# Side-chain recognition between a nanobody and FAM136A

The target is protein FAM136A from Dinophyceae.

Target sequence: MEEEARKFTEKFEQLQSRITKCVLPVEKKMAQCTLDCYKDMSDDKVVHRCAESCQQGYQQISKKIQNELQSLQSSVQSCQQSVIQRLSPKMEEARGNTSAMNAVQTEFEEGARRCLKEAEPQLPQLEARIKKILSQA

Starting nanobody, numbered sequentially along its chain: QVQLQESGGGLVQAGGSLRLSCKASGISSSNYLFTWYRQAPGKERELVALIISEWAQATVDSVKGRFTISRDNVQNTVYLEMNNLKPEDTAVYYCNAFNRRRREDYWGQGTQVTVSS

Computed backbone of the complex, before any changes:
């Protein structure tokens, strides 16, 4: 179980790293938008309102990306919580018994491994959805 | 020598929050299952949550959505973040570390959590 969780963590971190790179053009557009607000500095309220508008556009994109990342995390968590829910009666019976608790741990690890295997094919789909969000920015 | 030290317990009003810590010394982060248990007065000890890694963790149904378990491998510390606490969460909370390869487990001394209505 530890090895499979480590491999999944690495894949997710690599995906996040690739997304961070893909966000750079959107960050550049926001910075340019903000700079353009300062072309006429005759009214500070107009400049600041303009800059706030640039920031709002970026915030909407960032929120969409975070929602996509959270959907995968929630899916894995929900799957593993279903595994522990099915094990609850065995945990009550295993209380105070090291061998029985080891058996419960083994069943949890097997269930959690299956949850990660089910999540792995979702990673490229998640990346594609995030890249689509960024291309529409 | 493996030693576990719980901290972060205390008295809190219903609806409040606490974060428990389990500091592990004398272990590497890679070979242990960490588990939080609790025992209320007059009741048997029960499982609350367990963690192997960020992607291999769970909480039991009675605390689902309210408690979160996490692990800091640099600090060798396991956390139990408890939100929306209820009087029925009142218990002594114990940290356990189990080495599956050696079939050894270690227990902390526990930390008291008291939730007033």
């Amino acid at each position: 179980m530890e090895e499979e969780a480590r491999k999944f963590t690495e894949k997710f971190e690599q995906l996040q790293s690739r997304i961070t790179k893909c966000v750079l053009p959107v960050e550049k557009k926001m910075a340019q938008c903000t700079l353009d607000c300062y072309k006429d500095m005759s009214d500070d309220k107009v400049v600041h309102r303009c800059a706030e508008s640039c920031q709002q556009g970026y915030q909407q994109i960032s929120k969409k990306i975070q929602n996509e990342l959270q959907s995968l995390q929630s899916s894995v968590q929900s799957c593993q919580q279903s595994v522990i829910q099915r094990l609850s009666p065995k945990m009550e019976e295993a209380r105070g018994n090291t061998s029985a608790m080891n058996a419960v741990q083994t069943e949890f690890e097997e269930g959690a491994r299956r949850c990660l295997k089910e999540a792995e094919p979702q990673l490229p789909q998640l990346e594609a959805r995030i890249k689509k969000i960024l291309s529409q920015a | 020598q493996v030693q576990l030290q719980e901290s972060g317990g205390g008295l809190v009003q219903a609806g409040g929050s606490l974060r428990l810590s389990c500091k592990a010394s004398g272990i590497s982060s890679s070979n242990y299952l960490f588990t939080w248990y609790r025992q209320a007065p007059g009741k048997e000890r029960e499982l609350v949550a367990l963690i192997i890694s960020e992607w291999a963790q769970a909480t039991v149904d009675s605390v689902k959505g309210r408690f979160t378990i996490s692990r800091d491998n640099v600090q060798n510390t396991v956390y139990l973040e408890m939100n929306n606490l209820k009087p029925e969460d009142t218990a002594v909370y114990y940290c356990n570390a189990f080495n599956r390869r050696r079939r050894e487990d270690y227990w902390g001394q526990g930390t008291q959590v008291t939730v007033s209505s």

All structures and outcomes here are computed by a structural model, and none has been verified by measurement.

## 1. F98->I and R103->L

Against the target, F98->I with R103->L is predicted to make for a worse binder than the starting design. Both edits lie in CDR3, where F98 rests against target N102 and Q105 and R103 only grazes target N102. The variant cannot be placed reliably on the target, so its contacts are unknown. Losing the broad aromatic face may matter, but the two edits cannot be separated.

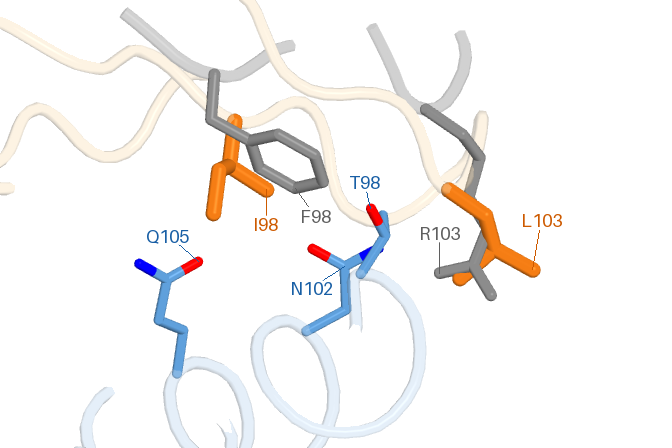
F98->I and R103->L near target T98, N102 and Q105, with old side chains in gray, new ones in orange and target residues in blue. In every panel, a dashed line is a polar contact in that particular model; the discussion ignores those that don't recur across predictions.

## 2. R100->K and R103->E

The CDR3 pair R100->K and R103->E seems to help predicted binding. K100 preserves the arginine's salt bridge to target E109 and hydrogen bond to target T106. It also lies along target N102 and Q105, and its backbone hydrogen-bonds to N102. E103 only brushes target T98 and N102, while framework L47 gains contact with target S88 and E92.

The slimmer lysine may let the loop settle against the helix without giving up its charge, though either edit could be responsible. Both are kept, and this variant becomes the current lead.

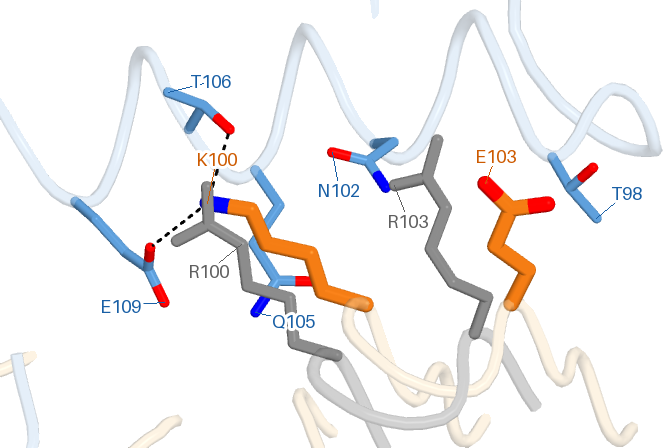
R100->K and R103->E with target T98, N102, Q105, T106 and E109.

## 3. L33->M and D105->M

With L33->M and D105->M in place, predicted affinity for the target improves. In CDR1, L33 meets only target Q105, whereas M33 also reaches target M91 and M101. In CDR3, the binder's D105 hardly meets the target, but M105 lies against target R95, T98 and M101. Framework Y37 gains a hydrogen bond to the backbone of target M91, and the binder's A58 now meets target F108.

Methionine is long, flexible and nonpolar, so both new residues plausibly help to bury target M101. The pair joins the current lead.

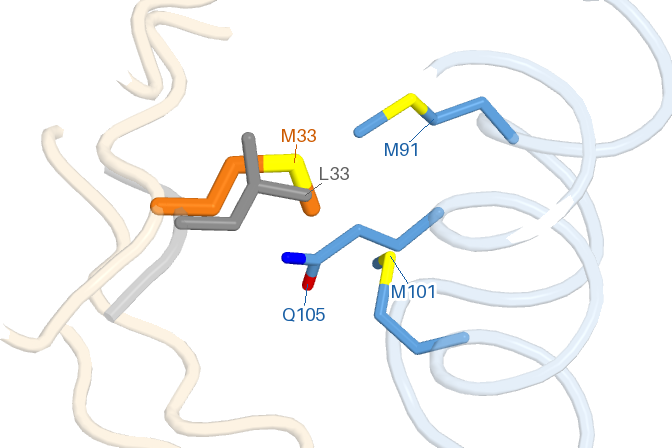
L33->M with target M91, M101 and Q105.

## 4. I52->L and R102->T

The variant with I52->L and R102->T behaves in the model as a binder roughly equivalent to the current lead. In CDR2, I52 touches target Q105, F108 and E109, and leucine retains only E109. Position 102 of the binder makes no lasting contact as either residue. The binder's M33 and A58 also lose some packing, while E103 gains contact with target T98. The interface appears to absorb these rearrangements, and neither edit is kept.

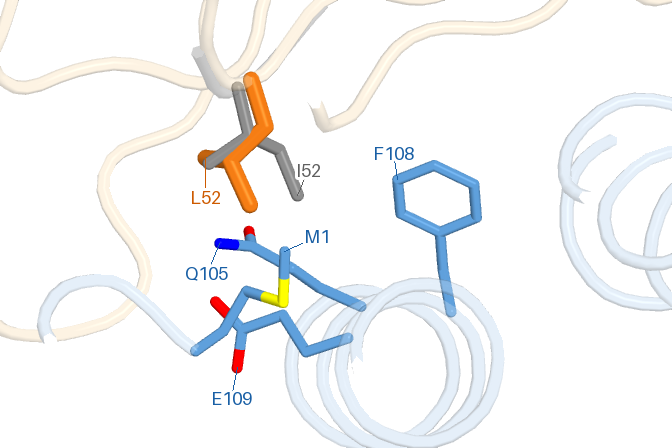
I52->L with target M1, Q105, F108 and E109.

## 5. M33->W and E54->H

The M33->W and E54->H variant is expected to leave the nanobody less able to bind the target. W33 still meets target M91 and Q105 but exchanges target M101 for V104, and the binder's A58 parts from target F108. Position 54 in CDR2 is marginal, skimming target T9 before and Q73 after. A rigid indole may fit less well than a methionine that can bend toward target M101. The current lead stands.

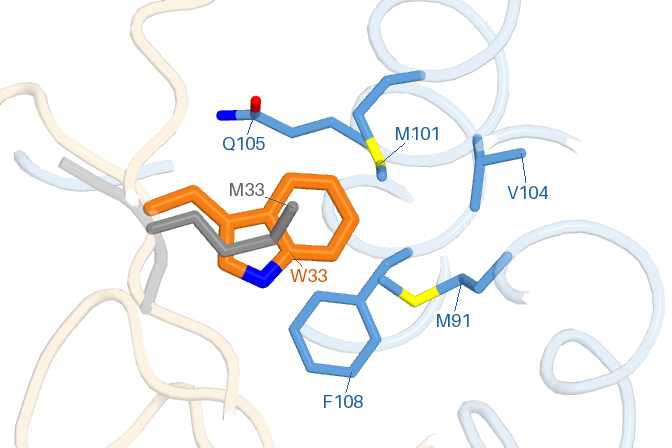
M33->W with target M91, M101, V104, Q105 and F108.

## 6. L50->W and E54->V

Following L50->W and E54->V, predicted binding to the target is sharply reduced. L50 in CDR2 sits against a hydrophobic patch formed by target I84, M91 and F108. Tryptophan keeps I84 and M91, leaves F108 and spreads onto target L87, S88 and V104, while V54 finds no stable partner.

The whole nanobody shifts, and its Y37 loses the hydrogen bond to the backbone of target M91. The likely reading is that the indole is too large for the original docking position, so its added contacts come at the expense of the overall fit. The edits are dropped.

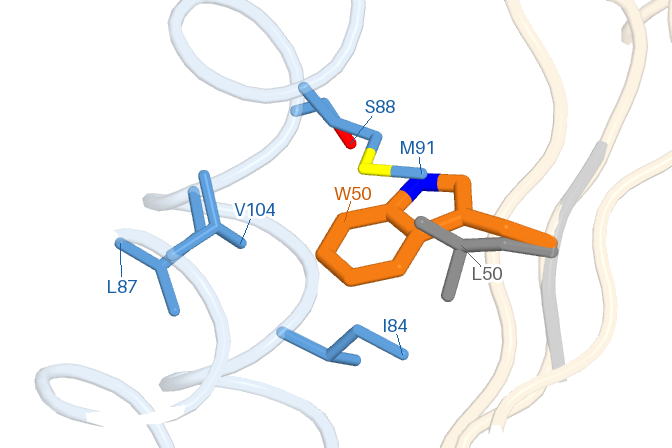
L50->W with target I84, L87, S88, M91 and V104, the old binder laid onto the new pose.

## 7. A58->I

Against the target, A58->I is predicted to make for a much worse binder. The alanine, in CDR2, nestles against target Q80, I84 and F108, and isoleucine keeps only the first two. The binder's I52 loses target E109, and its D61 rearranges around target Q85.

This single edit shows that a hydrophobic neighborhood need not welcome a larger hydrophobic residue. A methyl group probably fills the available space, and a branched chain disturbs the surrounding fit. A58 stays.

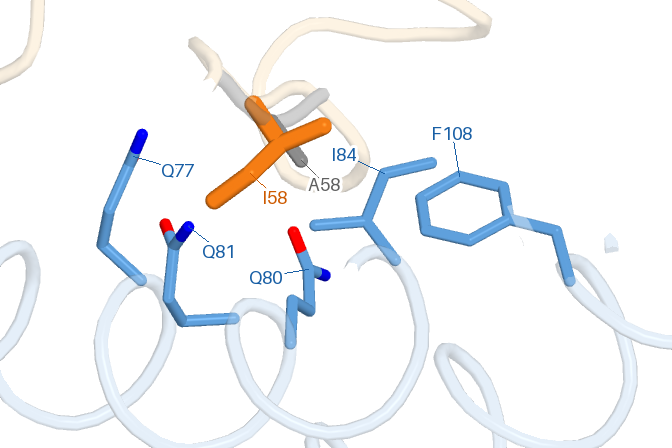
A58->I with target Q77, Q80, Q81, I84 and F108.

## 8. L50->I and E103->V

Combining L50->I with E103->V seems to hurt predicted binding. I50 holds target I84 and F108 but loses M91. In the current lead, E103 hydrogen-bonds to target N102, which valine's side chain cannot do, and V103 leans on target T98 instead. The binder's M33 and A58 lose target M91 and F108, respectively. The cost could come from branching near the backbone at position 50 or from the missing hydrogen bond. Neither edit is retained.

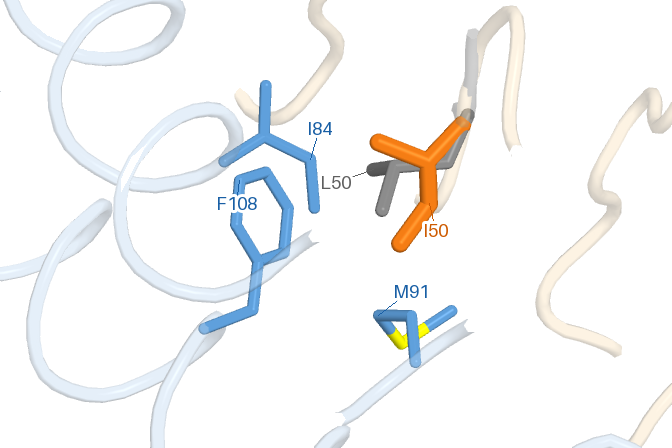
L50->I with target I84, M91 and F108.

## 9. A56->N and M105->Y

With A56->N and M105->Y in place, predicted affinity for the target worsens. A56 in CDR2 touches target M1, whereas asparagine hovers near target A5, Q80, F108, A112 and L116 without settling. Y105 keeps the methionine's partners and adds a hydrogen bond to the backbone of target G96. The binder's M33 loses target M101, and its W55 loses a hydrogen bond to target T9.

An amide seems poorly matched to the mostly nonpolar surroundings of position 56, although the bulkier tyrosine may also contribute. The current lead is unchanged.

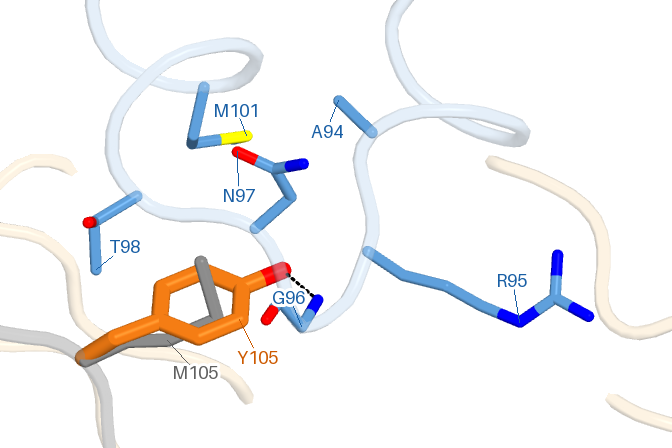
M105->Y with target A94, R95, G96, N97, T98 and M101.

## 10. L50->D and E103->N

The variant with L50->D and E103->N behaves in the model as a compromised binder. D50 remains beside target I84 and M91 but loses F108, and N103 hydrogen-bonds to target T98 in place of N102. Burying a carboxylate among nonpolar groups is usually costly. However, this variant shares the loss of the E103 bond to target N102 with variant 8, so that is also a candidate cause. Both edits are discarded.

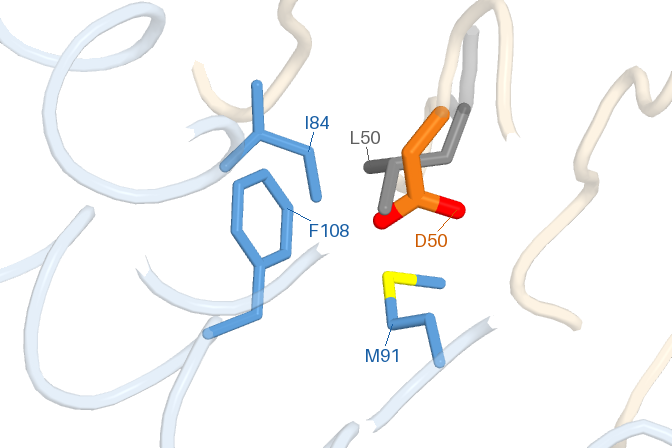
L50->D with target I84, M91 and F108.

## 11. A56->V

The A56->V variant is expected to leave the nanobody better able to bind the target. Valine keeps the contact with target M1 and extends to the ring of target F108. The neighboring binder residue W55 gains target L72, while giving up target L116 and its hydrogen bond to target T9.

Two extra methyl groups appear to fill a small nonpolar gap. The T9 bond is evidently dispensable here, which makes its loss a doubtful explanation for variant 9. V56 enters the current lead.

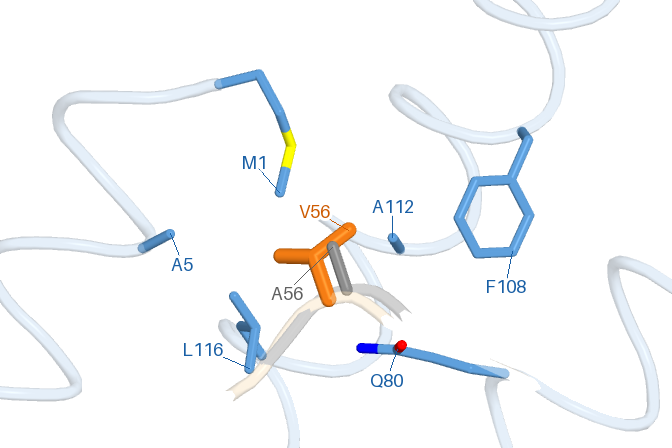
A56->V with target M1, A5, Q80, F108, A112 and L116.

## 12. I52->L

Following I52->L alone, predicted binding to the target is essentially unaltered. Of the isoleucine's partners, target Q105, F108 and E109, leucine now retains only F108. In variant 4 it retains only E109, with a similar outcome. The position seems to accept either aliphatic isomer without depending on one particular contact. I52 remains.

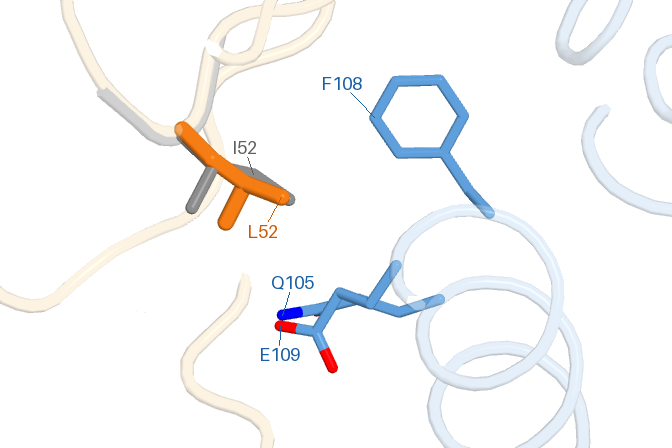
I52->L with target Q105, F108 and E109.

## 13. E54->H

Against the target, E54->H is predicted to make for a largely unchanged binder. The glutamate has no persistent partner, and histidine merely skims target Q73, as befits a position at the rim of the interface. This points to M33->W as the likelier cause of the loss in variant 5, although the backgrounds differ at position 56. E54 is retained.

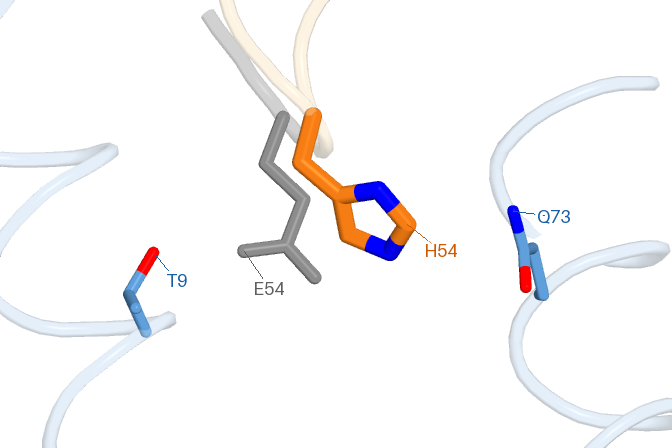
E54->H with target T9 and Q73.

## 14. V56->L and Q57->T

The CDR2 pair V56->L and Q57->T seems to hurt predicted binding. Leucine keeps target M1 and reaches target A5 and A112, but leaves F108. T57 preserves the backbone hydrogen bond to target Q80, which needs no particular side chain. The longer leucine may overshoot the gap that valine fills, though an effect of threonine cannot be excluded. The current lead stands.

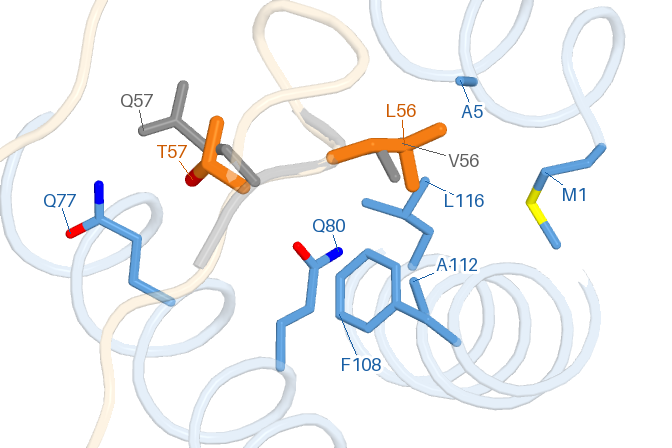
V56->L and Q57->T with target M1, A5, Q77, Q80, F108, A112 and L116.

## 15. L50->A

With L50->A in place, predicted affinity for the target is roughly maintained. Alanine only grazes target I84, M91 and F108, while the binder's W55 gains target L116 and its V56 gains target A112.

Those gains may compensate, or the leucine may contribute less than its contacts suggest. Either way, lost packing at position 50 is a weak explanation for variants 6, 8 and 10. Unsuitable bulk, shape or charge, or the accompanying edits, fit the evidence better. L50 stays.

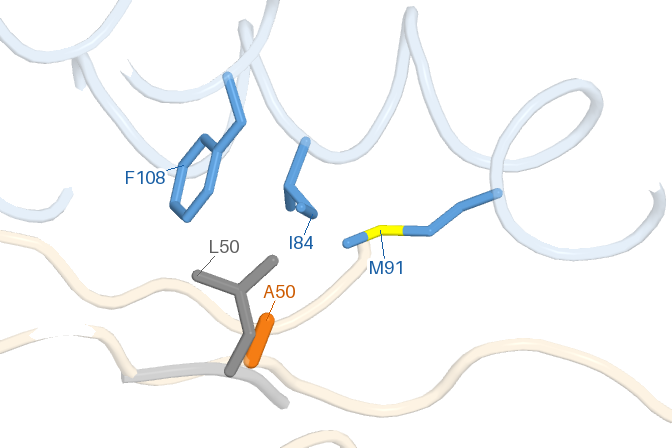
L50->A with target I84, M91 and F108.

## 16. M33->I and K100->T

The variant with M33->I and K100->T behaves in the model as a severely compromised binder. I33 loses target M91, M101 and Q105 and only brushes target E109. T100 hydrogen-bonds to target E109, but the lysine's salt bridge and its contacts with target N102, Q105 and T106 disappear. Both replacements are short and branched, and probably lack the reach to engage this helix. Their shares of the loss are unknown, and neither is kept.

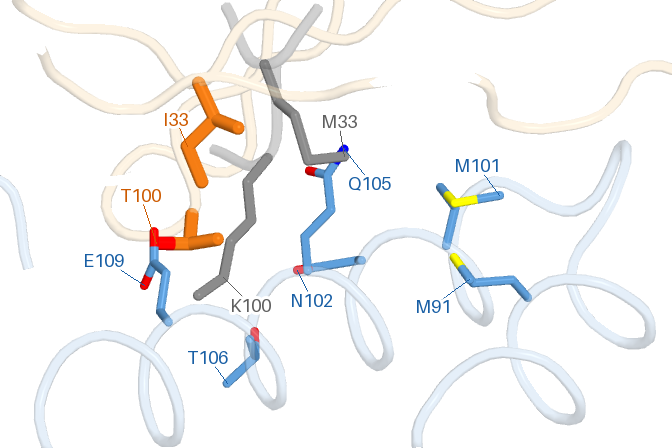
M33->I and K100->T with target M91, M101, N102, Q105, T106 and E109.

## 17. I52->F and F98->R

The I52->F and F98->R variant is expected to leave the nanobody far less able to bind the target. F52 leaves target Q105 and F108 for M1 and E2, keeping E109. The binder's F98 covers target T98, M101 and N102, whereas arginine hydrogen-bonds to target N102 and Q105. The nanobody shifts, and its M33 also loses target M101.

The new polar bonds may be poor compensation for uncovering that methionine, or the ring at position 52 may force the shift. The edits are dropped.

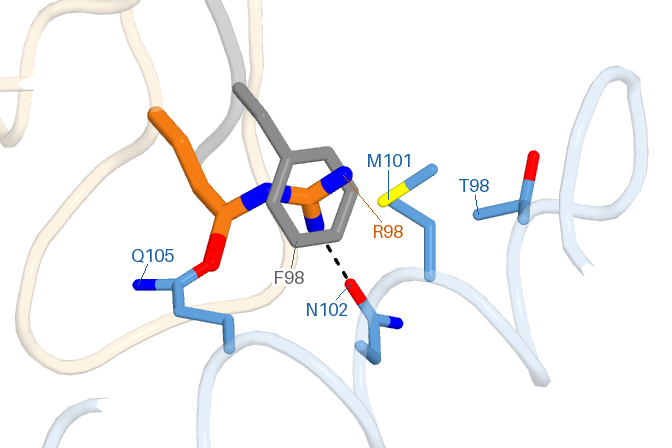
F98->R with target T98, M101, N102 and Q105.

## 18. V56->S and T59->L

Following V56->S and T59->L, predicted binding to the target is reduced. Serine makes only glancing contact with target M1, F108 and their neighbors, where valine sits firmly. Position 59 in CDR2 stays loosely near target Q81 and I84 as either residue. The loss therefore probably comes from position 56, where a small hydroxyl group cannot replace valine's nonpolar surface. Neither edit is carried forward.

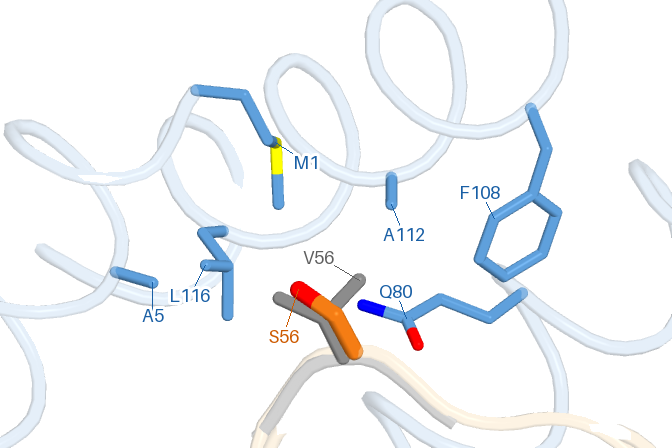
V56->S with target M1, A5, Q80, F108, A112 and L116.

## What the target asks of a binder

The best design is variant 11, which carries L33->M, A56->V, R100->K, R103->E and D105->M. It is predicted to bind far better than the starting nanobody, and its interface is modelled with confidence.

Final sequence: QVQLQESGGGLVQAGGSLRLSCKASGISSSNYMFTWYRQAPGKERELVALIISEWVQATVDSVKGRFTISRDNVQNTVYLEMNNLKPEDTAVYYCNAFNKRREEMYWGQGTQVTVSS

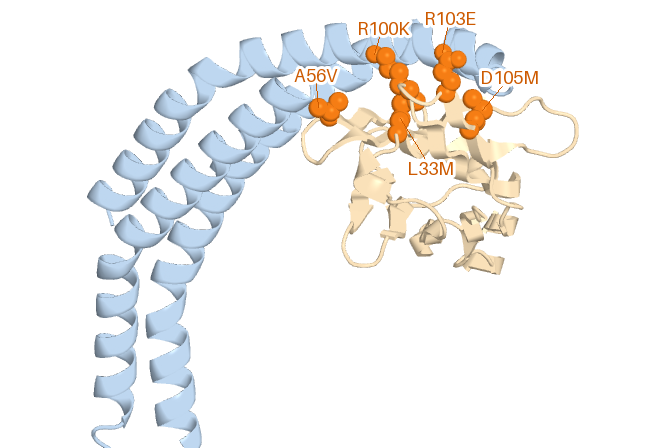
The whole final complex, with the target in pale blue, the binder in pale orange and side chains that differ from the start as orange spheres.

The predictions favor closely sized nonpolar residues in CDR2 around target I84 and F108. Position 56 does best with valine and position 58 with alanine, the two preferences supported by single edits. Position 50 accepts leucine or alanine, position 52 accepts isoleucine or leucine, and position 54 appears permissive. The binder's W55 lies among target F8, T9, F12, L72, Q73 and V76, while framework Y37 and L47 hold the stretch around target M91 and E92. These three appear to be anchors, although none is varied.

Around target M101, the predictions favor flexible methionines at binder positions 33 and 105 and phenylalanine at 98. Further along the helix, they favor lysine at binder position 100, reaching target E109, and glutamate at 103, hydrogen-bonding to target N102. All of these preferences rest on paired edits.

The changes to avoid, as modelled, are added bulk at position 58 and probably large rings at 33, 50 and 52, polar or longer residues at 56, a charge at 50 or 98, and short branched residues at 33 and 100. New contacts seem to help mainly when the rest of the nanobody can stay in place.